Designing a nanobody against BRISC and BRCA1-A complex member 2

The target is BRISC and BRCA1-A complex member 2: LCVCVREQVQYITQGYQKRREYIAAFLSHFGESIAEYDAEGFTKISLLLEGLEFFFMVHIVELPLYFPRDQPTFTFQSVYQYGSTGQPFVQVQKSYPYSPRWDGNEMAKRARVYFEEFSPQFREAAVANGKP

The starting nanobody, numbered sequentially rather than by an antibody scheme: QVQLVESGGGLVQAGDSLRVSCAGSGFNFRFLAMGWFRQAPGKEREFVASIDWLGDTNYADSVRGRFTISRDNAESMMYLQMNSLKPEDTAVYYCAASSRVDLEDLIGTGELYWGQGTQVTVSS

The predicted pose of the binder on its target:
């Protein structure tokens, strides 16, 4: 029990530092595209991005407890289409190019390329499956 | 549902070249990291080369400089050009894929999609 408690405290501390590094890197790399972020726990950040003639949001919500071992989830959100209950149309991406060995800057650079390359597919899905 | 099918294996002489291919299918193939592993008789499966979705490559020391990995996302293909082949390169070569880019760390974890393998035999 004592060993488990000590390891949990170290893990929480390391997790906070890694989350802060990640959020700081995204703030630096995405600048004015930042819509909001969690300044207390560094558990989430939201971006408003522009693709070719459309805008979309990406939410990186509740960075996982075992980050960076476990990769964050990207939730793409439409600003034009909605789901059946009136919520914005979203598409969740849990499986995207990722390495836990990357530092925050590398993660931000790789994420930017992914958002740019995936966004046309997201737009098509939103048009096909969402409601205006 | 990633599916991978290797082809192009065969029997060659030491010093020859051979190209093996991997045809992929499934959602978002272009976003997967791809790679080659090989297994010689009586040995553990080992990493050979990988290429991520941005084209960054990694090679095992034993093949660096002789083997070149490449991919063609438009055709959903990955290739391994094997030059200056040696008898110790004899193995079944397996195509592998993952969303994770660090494929060599994923062997045995269940996080890799695998092909069926293609035999490459290099005679003296």
């Amino acid at each position: 029990l004592c060993v488990c408690v000590r390891e949990q405290v170290q893990y929480i501390t390391q997790g906070y530092q890694k989350r802060r590094e990640y959020i700081a890197a995204f703030l630096s790399h995405f600048g004015e595209s930042i819509a909001e972020y969690d300044a207390e726990g560094f558990t989430k950040i939201s971006l408003l991005l522009e693709g070719l003639e459309f805008f979309f949001m990406v939410h990186i919500v509740e960075l996982p407890l075992y980050f960076p071992r476990d990769q964050p989830t990207f939730t793409f959100q439409s600003v034009y289409q909605y789901g059946s209950t009136g919520q914005p149309f979203v598409q969740v991406q849990k499986s995207y190019p990722y390495s836990p060995r990357w530092d925050g800057n590398e993660m931000a650079k790789r994420a930017r390329v992914y958002f740019e390359e995936f966004s046309p597919q997201f737009r098509e899905a939103a048009v096909a499956n969402g409601k205006p | 549902q990633v599916q991978l099918v290797e082809s192009g294996g065969g029997l060659v002489q030491a010093g020859d070249s051979l190209r093996v291919s991997c045809a992929g299918s499934g959602f978002n193939f272009r976003f997967l990291a791809m790679g080659w592993f090989r297994q010689a008789p009586g040995k553990e499966r080992e990493f050979v080369a990988s290429i991520d979705w941005l084209g960054d490559t990694n090679y095992a020391d034993s093949v660096r400089g002789r083997f070149t990995i490449s991919r063609d996302n438009a055709e959903s293909m990955m290739y391994l050009q094997m030059n200056s082949l040696k008898p110790e390169d004899t193995a079944v070569y397996y195509c592998a894929a993952s969303s994770r880019v660090d494929l060599e760390d994923l062997i045995g974890t269940g996080e890799l999609y695998w092909g069926q393998g293609t035999q490459v035999t290099v005679s003296s």

All structures and binding outcomes here are predictions from modeled complexes, not measurements.

1. What happens on swapping the binder's valine 101 to proline, in CDR3? Result: The calculation disfavors it. Neither this design nor the starting one has a reliable placement on the target, so contacts cannot explain the difference. The starting sequence remains the baseline, the best design so far.

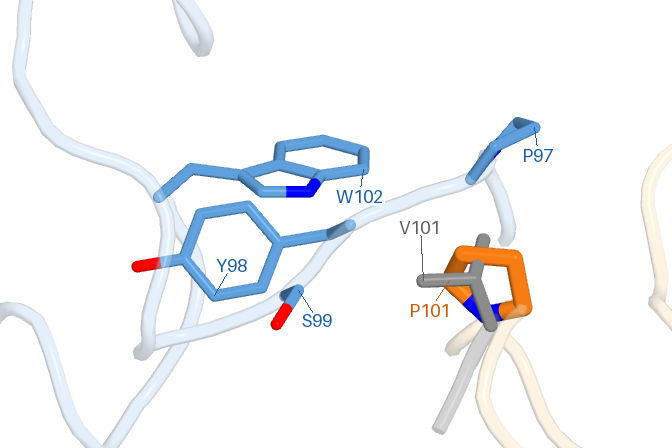
Valine 101 to proline near target Pro97, Tyr98, Ser99 and Trp102, with the old side chain gray, the new one orange and target residues blue. Dashes in these pictures mark polar contacts in a single prediction; some don't hold up in repeat predictions, and the text doesn't count them.

2. How does aspartate 52 to arginine, in CDR2, fare? Result: It is disfavored and dropped. The swap replaces a short, negative side chain with a long, positive one, but the binder's position is uncertain both before and after, leaving no contact to blame.

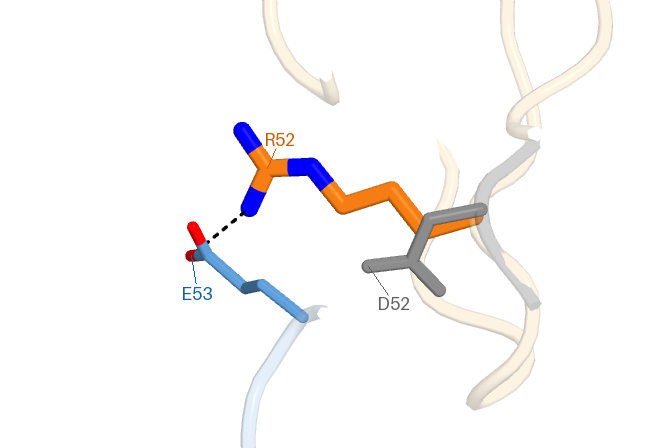
Aspartate 52 to arginine near target Glu53, with the old binder laid onto the new pose.

3. What about aspartate 56 to proline, also in CDR2? Result: The calculation favors this design, which becomes the baseline. The binder now has a credible placement, with Pro56 just brushing Arg110 on a target helix. So light a contact hardly explains the gain. Proline restricts the backbone, and may help here by steadying the loop.

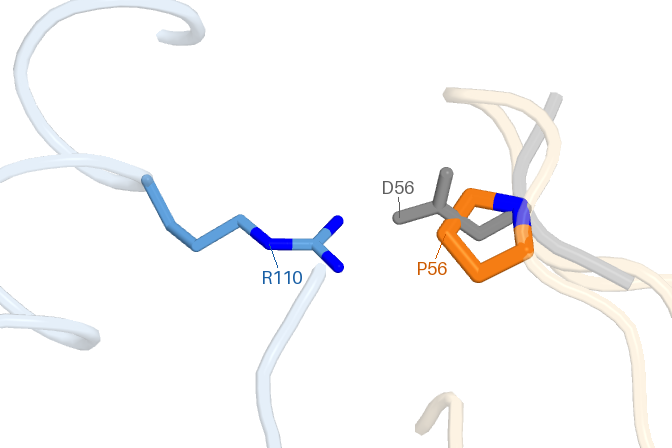
Aspartate 56 to proline, shown with target Arg110.

4. What does aspartate 52 to glycine do to this baseline? Result: It is strongly disfavored. Asp52 forms a salt bridge, a pairing of opposite charges, with target Arg110. Glycine has no side chain to offer, and the model can no longer place the binder with confidence. Both the lost charge and a looser CDR2 could contribute.

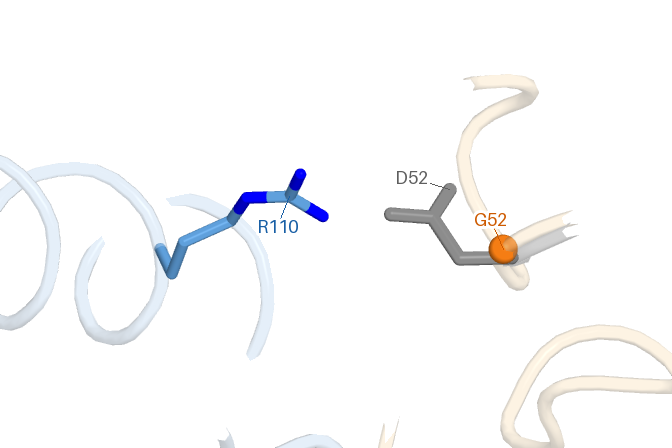
Aspartate 52 to glycine near target Arg110, with the variant laid onto the earlier design's pose.

5. How does the calculation treat aspartate 102 to threonine, in CDR3? Result: It disfavors the swap by a wide margin. The binder's Asp102 hydrogen-bonds to Ser99 and rests against Arg101, both in a target loop. With threonine the placement becomes unreliable, perhaps because this short, branched, neutral side chain cannot reproduce those contacts.

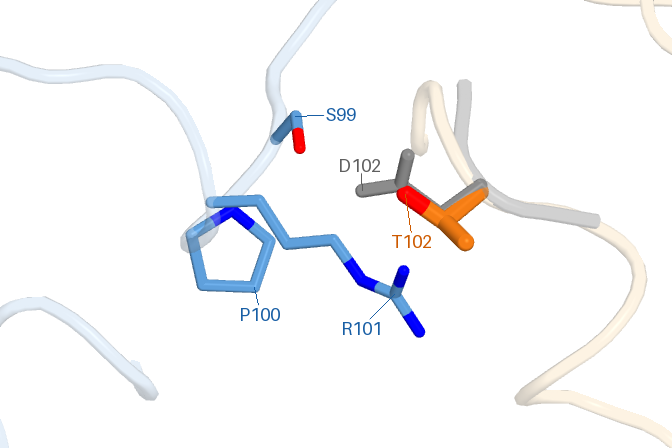
Aspartate 102 to threonine near target Ser99, Pro100 and Arg101, with the variant laid onto the earlier design's pose.

6. What comes of phenylalanine 31 to methionine, in CDR1? Result: This design is heavily disfavored. Phe31 nestles against Tyr114, Glu117 and Phe118 on the target helix, whereas the methionine design finds no dependable fit. Both side chains are hydrophobic, which suggests that this aromatic patch calls for the flat, rigid shape of a ring.

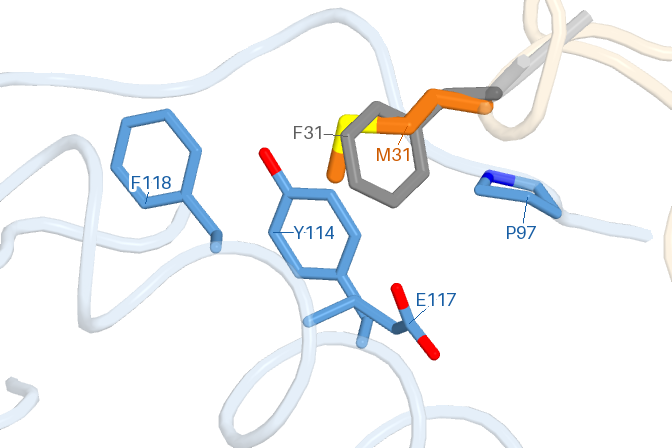
Phenylalanine 31 to methionine, with target Pro97, Tyr114, Glu117 and Phe118.

7. And aspartate 105 to glutamate, in CDR3? Result: The calculation strongly disfavors it. Asp105 makes a salt bridge with target Arg101, and with glutamate the binding arrangement is uncertain. The charge is unchanged but the side chain is one carbon longer, so the pairing probably depends on reach and geometry too.

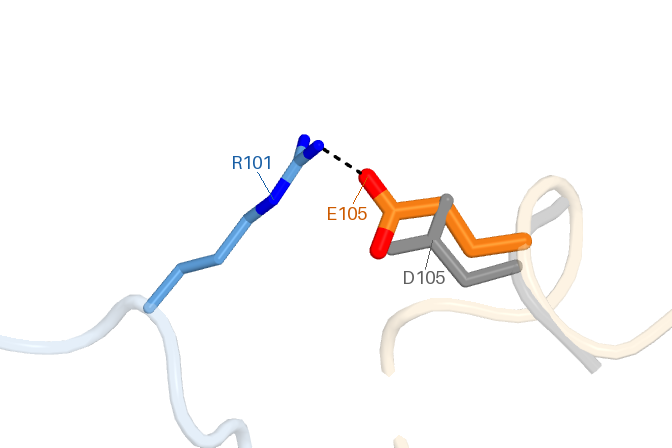
Aspartate 105 to glutamate, beside target Arg101.

8. What if aspartate 52 to glycine, proline 56 to serine and aspartate 105 to serine are combined? Result: The trio is strongly disfavored, and no trustworthy placement remains. It removes the charges that pair with target Arg110 and Arg101, along with the proline in CDR2. Gly52 already does great damage alone, so the serines' effects cannot be separated out.

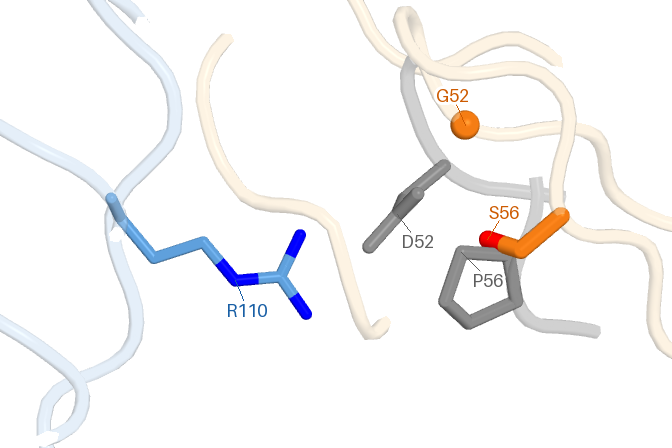
Proline 56 to serine and aspartate 52 to glycine, with target Arg110.

9. How do phenylalanine 31 to methionine, leucine 54 to methionine and arginine 100 to threonine fare together, one in each CDR? Result: The calculation disfavors them heavily. In the baseline, Phe31 sits on the target helix, Leu54 leans on its Arg110 and Val113, and Arg100 reaches target Arg69, Tyr98 and Pro100. The new design has no settled position. Met31 alone could account for that, so little is learned about the other two swaps.

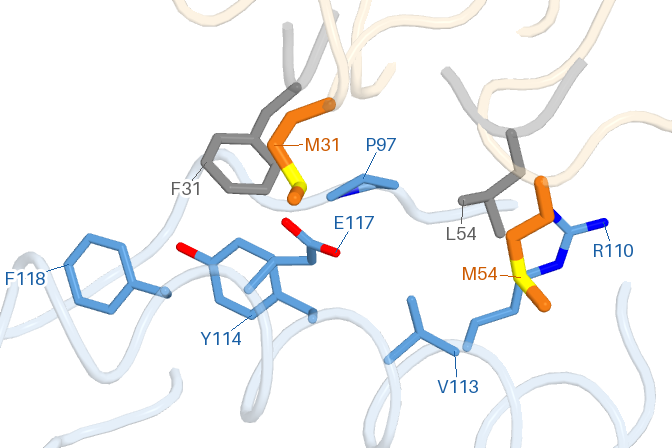
Phenylalanine 31 to methionine and leucine 54 to methionine, with target Pro97, Arg110, Val113, Tyr114, Glu117 and Phe118.

10. What is the effect of arginine 100 to asparagine, in CDR3? Result: The calculation is about neutral, and the baseline stays. Arg100 hydrogen-bonds to the backbone of target Arg69 and lies against target Tyr98 and Pro100. The shorter asparagine only grazes the target's Tyr98, Ser99 and Pro100, and the binder's Leu54 loses touch with Arg110. These lost contacts apparently contribute little.

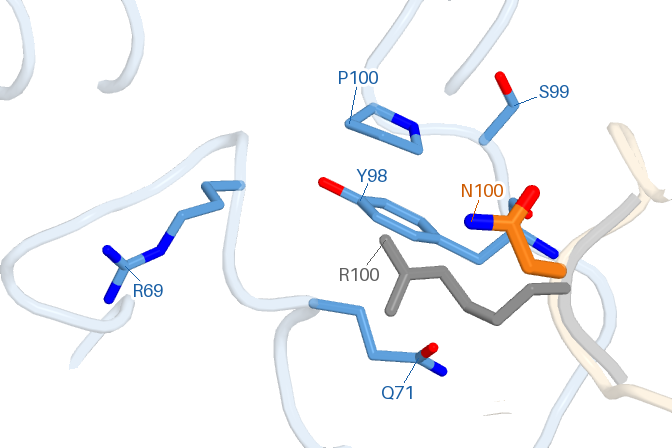
Arginine 100 to asparagine, with target Arg69, Gln71, Tyr98, Ser99 and Pro100.

11. Where does tryptophan 53 to tyrosine, in CDR2, leave the design? Result: It is disfavored, and tryptophan stays. Trp53 spans Pro97 in the target loop and Val113, Tyr114 and Glu117 on the helix. Tyrosine keeps only Pro97, and the binder's Asp102 stops resting on target Arg101. A single ring seems too small to bridge loop and helix.

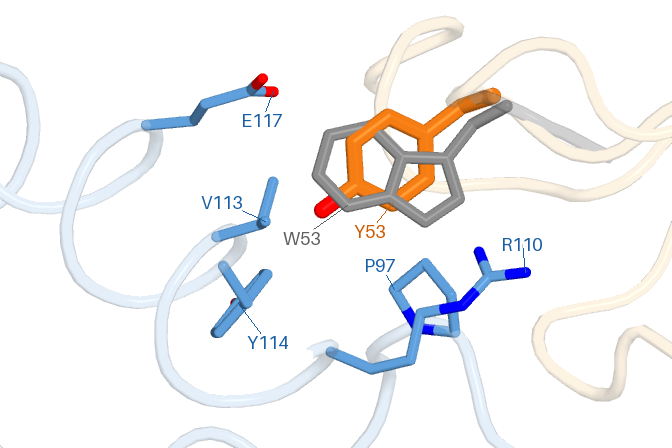
Tryptophan 53 to tyrosine, with target Pro97, Arg110, Val113, Tyr114 and Glu117.

12. What follows from arginine 30 to histidine, in CDR1? Result: The swap is neither favored nor disfavored, so Arg30 is retained. Its salt bridge with target Glu117 gives way to a glancing contact from the shorter, mostly uncharged histidine. Compare design 7: salt bridges that look alike in a model need not matter equally.

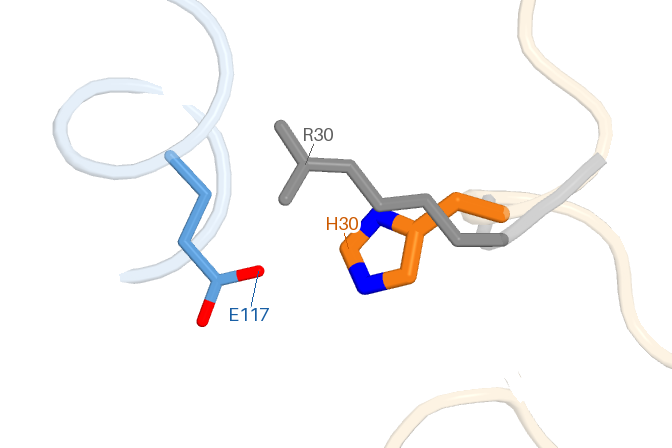
Arginine 30 to histidine, beside target Glu117.

13. What about proline 56 to aspartate in CDR2, with serine 99 to threonine and aspartate 102 to tyrosine in CDR3? Result: The calculation favors the combination, and all three swaps enter the baseline. Asp56, the starting residue, makes no lasting target contact. Thr99 keeps serine's backbone hydrogen bond with target Tyr98 and its packing against Ser95, but loses the hydrogen bond to Ser95 and the contact with Tyr96. Asp102 reached only target Ser99 and Arg101; Tyr102 lies against both and against target Trp102, and hydrogen-bonds to that tryptophan and Arg110. Meanwhile, the binder's Asp52 loses its salt bridge with Arg110, Leu54 leaves that arginine, and Val101 leaves target Ser99. Tyrosine's wider reach may offset these losses, but this design alone cannot assign credit.

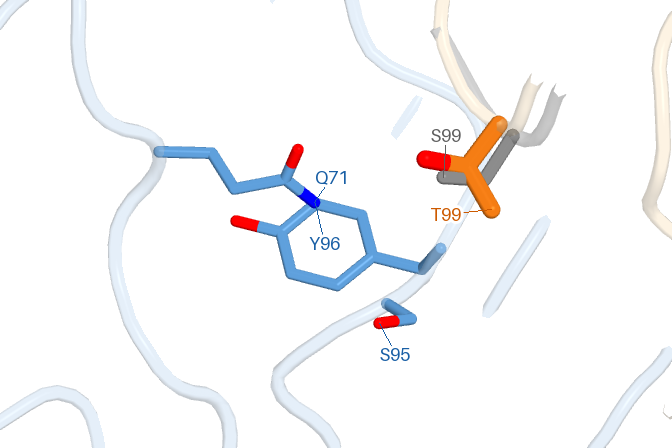
Serine 99 to threonine, with target Gln71, Ser95 and Tyr96.

14. What happens with tyrosine 102 to aspartate on this baseline? Result: It is strongly disfavored, and the placement turns uncertain. Aspartate lacks the ring that lies along the target loop and presumably cannot reach target Trp102 and Arg110. It sufficed alongside Pro56 and Ser99 in the earlier binder, but with Asp56 and Thr99 the predicted binding depends on tyrosine.

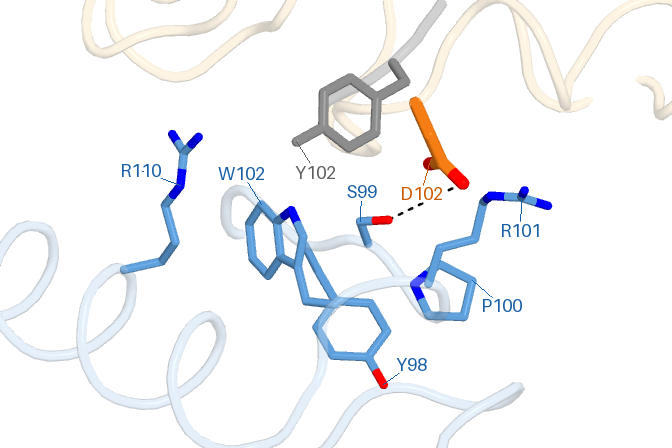
Tyrosine 102 to aspartate, with the target's Tyr98 through Trp102 and Arg110.

15. How does tyrosine 102 to glycine compare with the baseline? Result: The calculation disfavors it sharply, with no dependable fit. Glycine removes both the ring and the hydroxyl that engage the target around Trp102 and Arg110. Since it adds no charge, the loss in design 14 probably also reflects tyrosine's absence, rather than just an unwelcome acid.

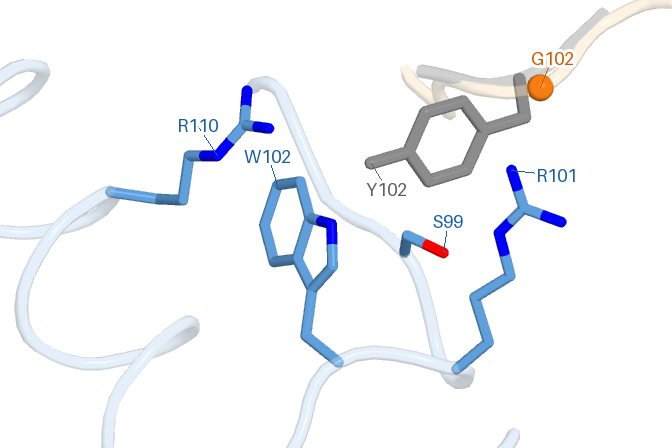
Tyrosine 102 to glycine near target Ser99, Arg101, Trp102 and Arg110, with the variant laid onto the earlier design's pose.

16. What does tryptophan 53 to lysine bring to CDR2? Result: This design is heavily disfavored and cannot be placed reliably. Trp53 covers a largely nonpolar surface formed by target Pro97, Val113, Tyr114 and Glu117. Lysine could in principle pair with that glutamate, but it is slim and flexible. As with tyrosine here, the likely shortfall is surface coverage.

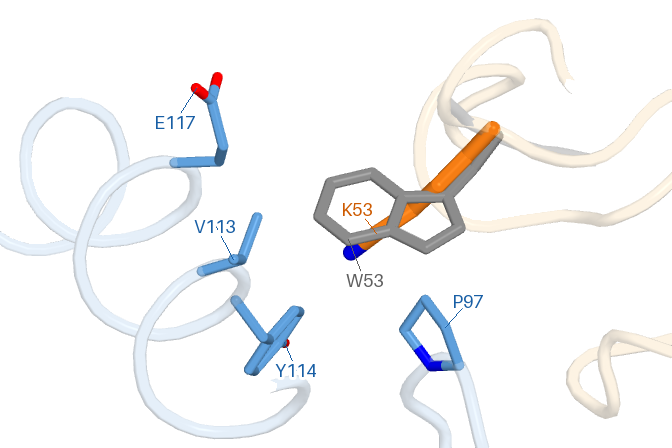
Tryptophan 53 to lysine near target Pro97, Val113, Tyr114 and Glu117, with the variant laid onto the earlier design's pose.

17. What about alanine 33 to serine, in CDR1? Result: Favored by the calculation, it joins the baseline. Neither residue makes sustained contact with the target, although the binder's Thr99 now hydrogen-bonds to target Ser95 instead of simply resting on it. The added hydroxyl may adjust how the binder's loops sit, but the contacts offer no direct explanation.

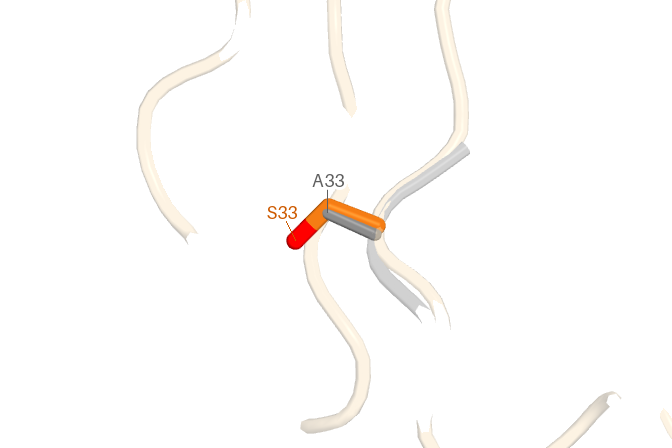
Alanine 33 to serine, with no target residue close enough to be drawn.

18. How do threonine 99 to histidine, tyrosine 102 to proline and glutamate 104 to tyrosine fare together in CDR3? Result: The calculation strongly disfavors them, so the baseline stands. His99 keeps the backbone bond with target Tyr98 and lies against Ser95 and Tyr96, but loses the hydrogen bond to Ser95. Pro102 only skims target Ser99 and Arg101, giving up tyrosine's links to Trp102 and Arg110. Tyr104 loses glutamate's faint contact with Arg101. The binder's Val101 shifts from target Pro97 and Tyr98 to Ser99, gaining a backbone hydrogen bond, and Phe31 leaves Pro97. Designs 14 and 15 make the missing Tyr102 a likely culprit, though the swaps are not separated.

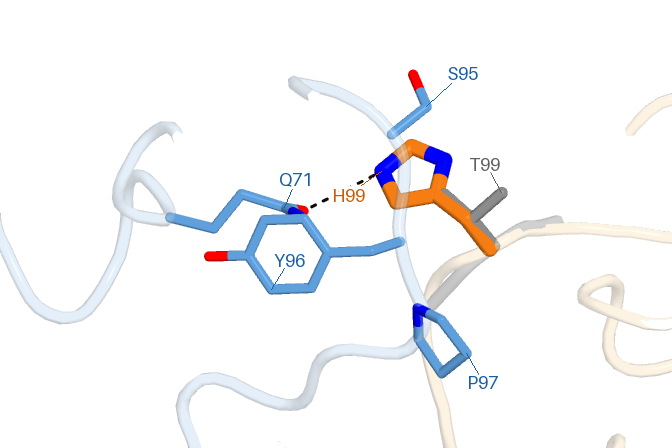
Threonine 99 to histidine, with target Gln71, Ser95, Tyr96 and Pro97.

The best overall is design 17, strongly favored over the start and with a confidently predicted interface. It carries alanine 33 to serine, serine 99 to threonine and aspartate 102 to tyrosine.

Its sequence is: QVQLVESGGGLVQAGDSLRVSCAGSGFNFRFLSMGWFRQAPGKEREFVASIDWLGDTNYADSVRGRFTISRDNAESMMYLQMNSLKPEDTAVYYCAASTRVYLEDLIGTGELYWGQGTQVTVSS

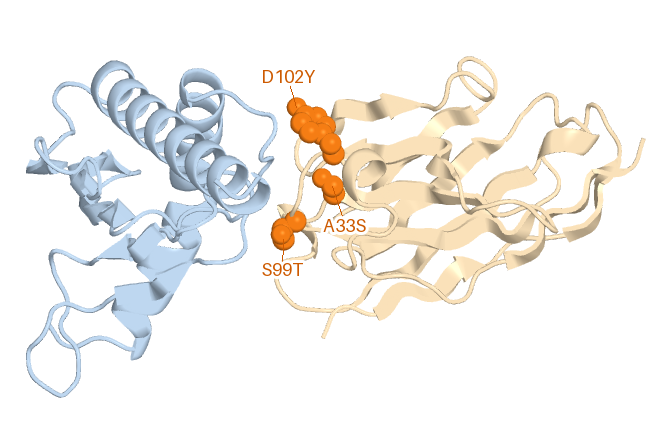
The whole final complex, with the target pale blue, the binder pale orange and side chains that differ from the start as orange spheres.

The predictions favor a binder that grips both the target loop from Ser95 to Trp102 and the helix from Arg110 to Phe118. Aromatic side chains carry much of this interface: phenylalanine at binder position 31 against target Tyr114 and Phe118, tryptophan at 53 bridging Pro97 and the helix, and tyrosine at 102, offering a ring for packing and hydrogen bonds to target Trp102 and Arg110. The short, acidic Asp105 suits target Arg101.

In support, the binder's Thr99 and Val101 pair backbone to backbone with target Tyr98, Leu54 covers Val113, and Ser33 seems to help indirectly. Arg30 and Arg100 look more negotiable, tolerating histidine and asparagine respectively in an earlier baseline.

The predictions argue against shrinking or removing the aromatic side chains at 31, 53 and 102, or lengthening the acid at 105. In earlier baselines they also disfavor proline at 101 and glycine or arginine at 52. On this target, keeping a residue's charge or hydrophobicity appears insufficient where its length and shape make the fit.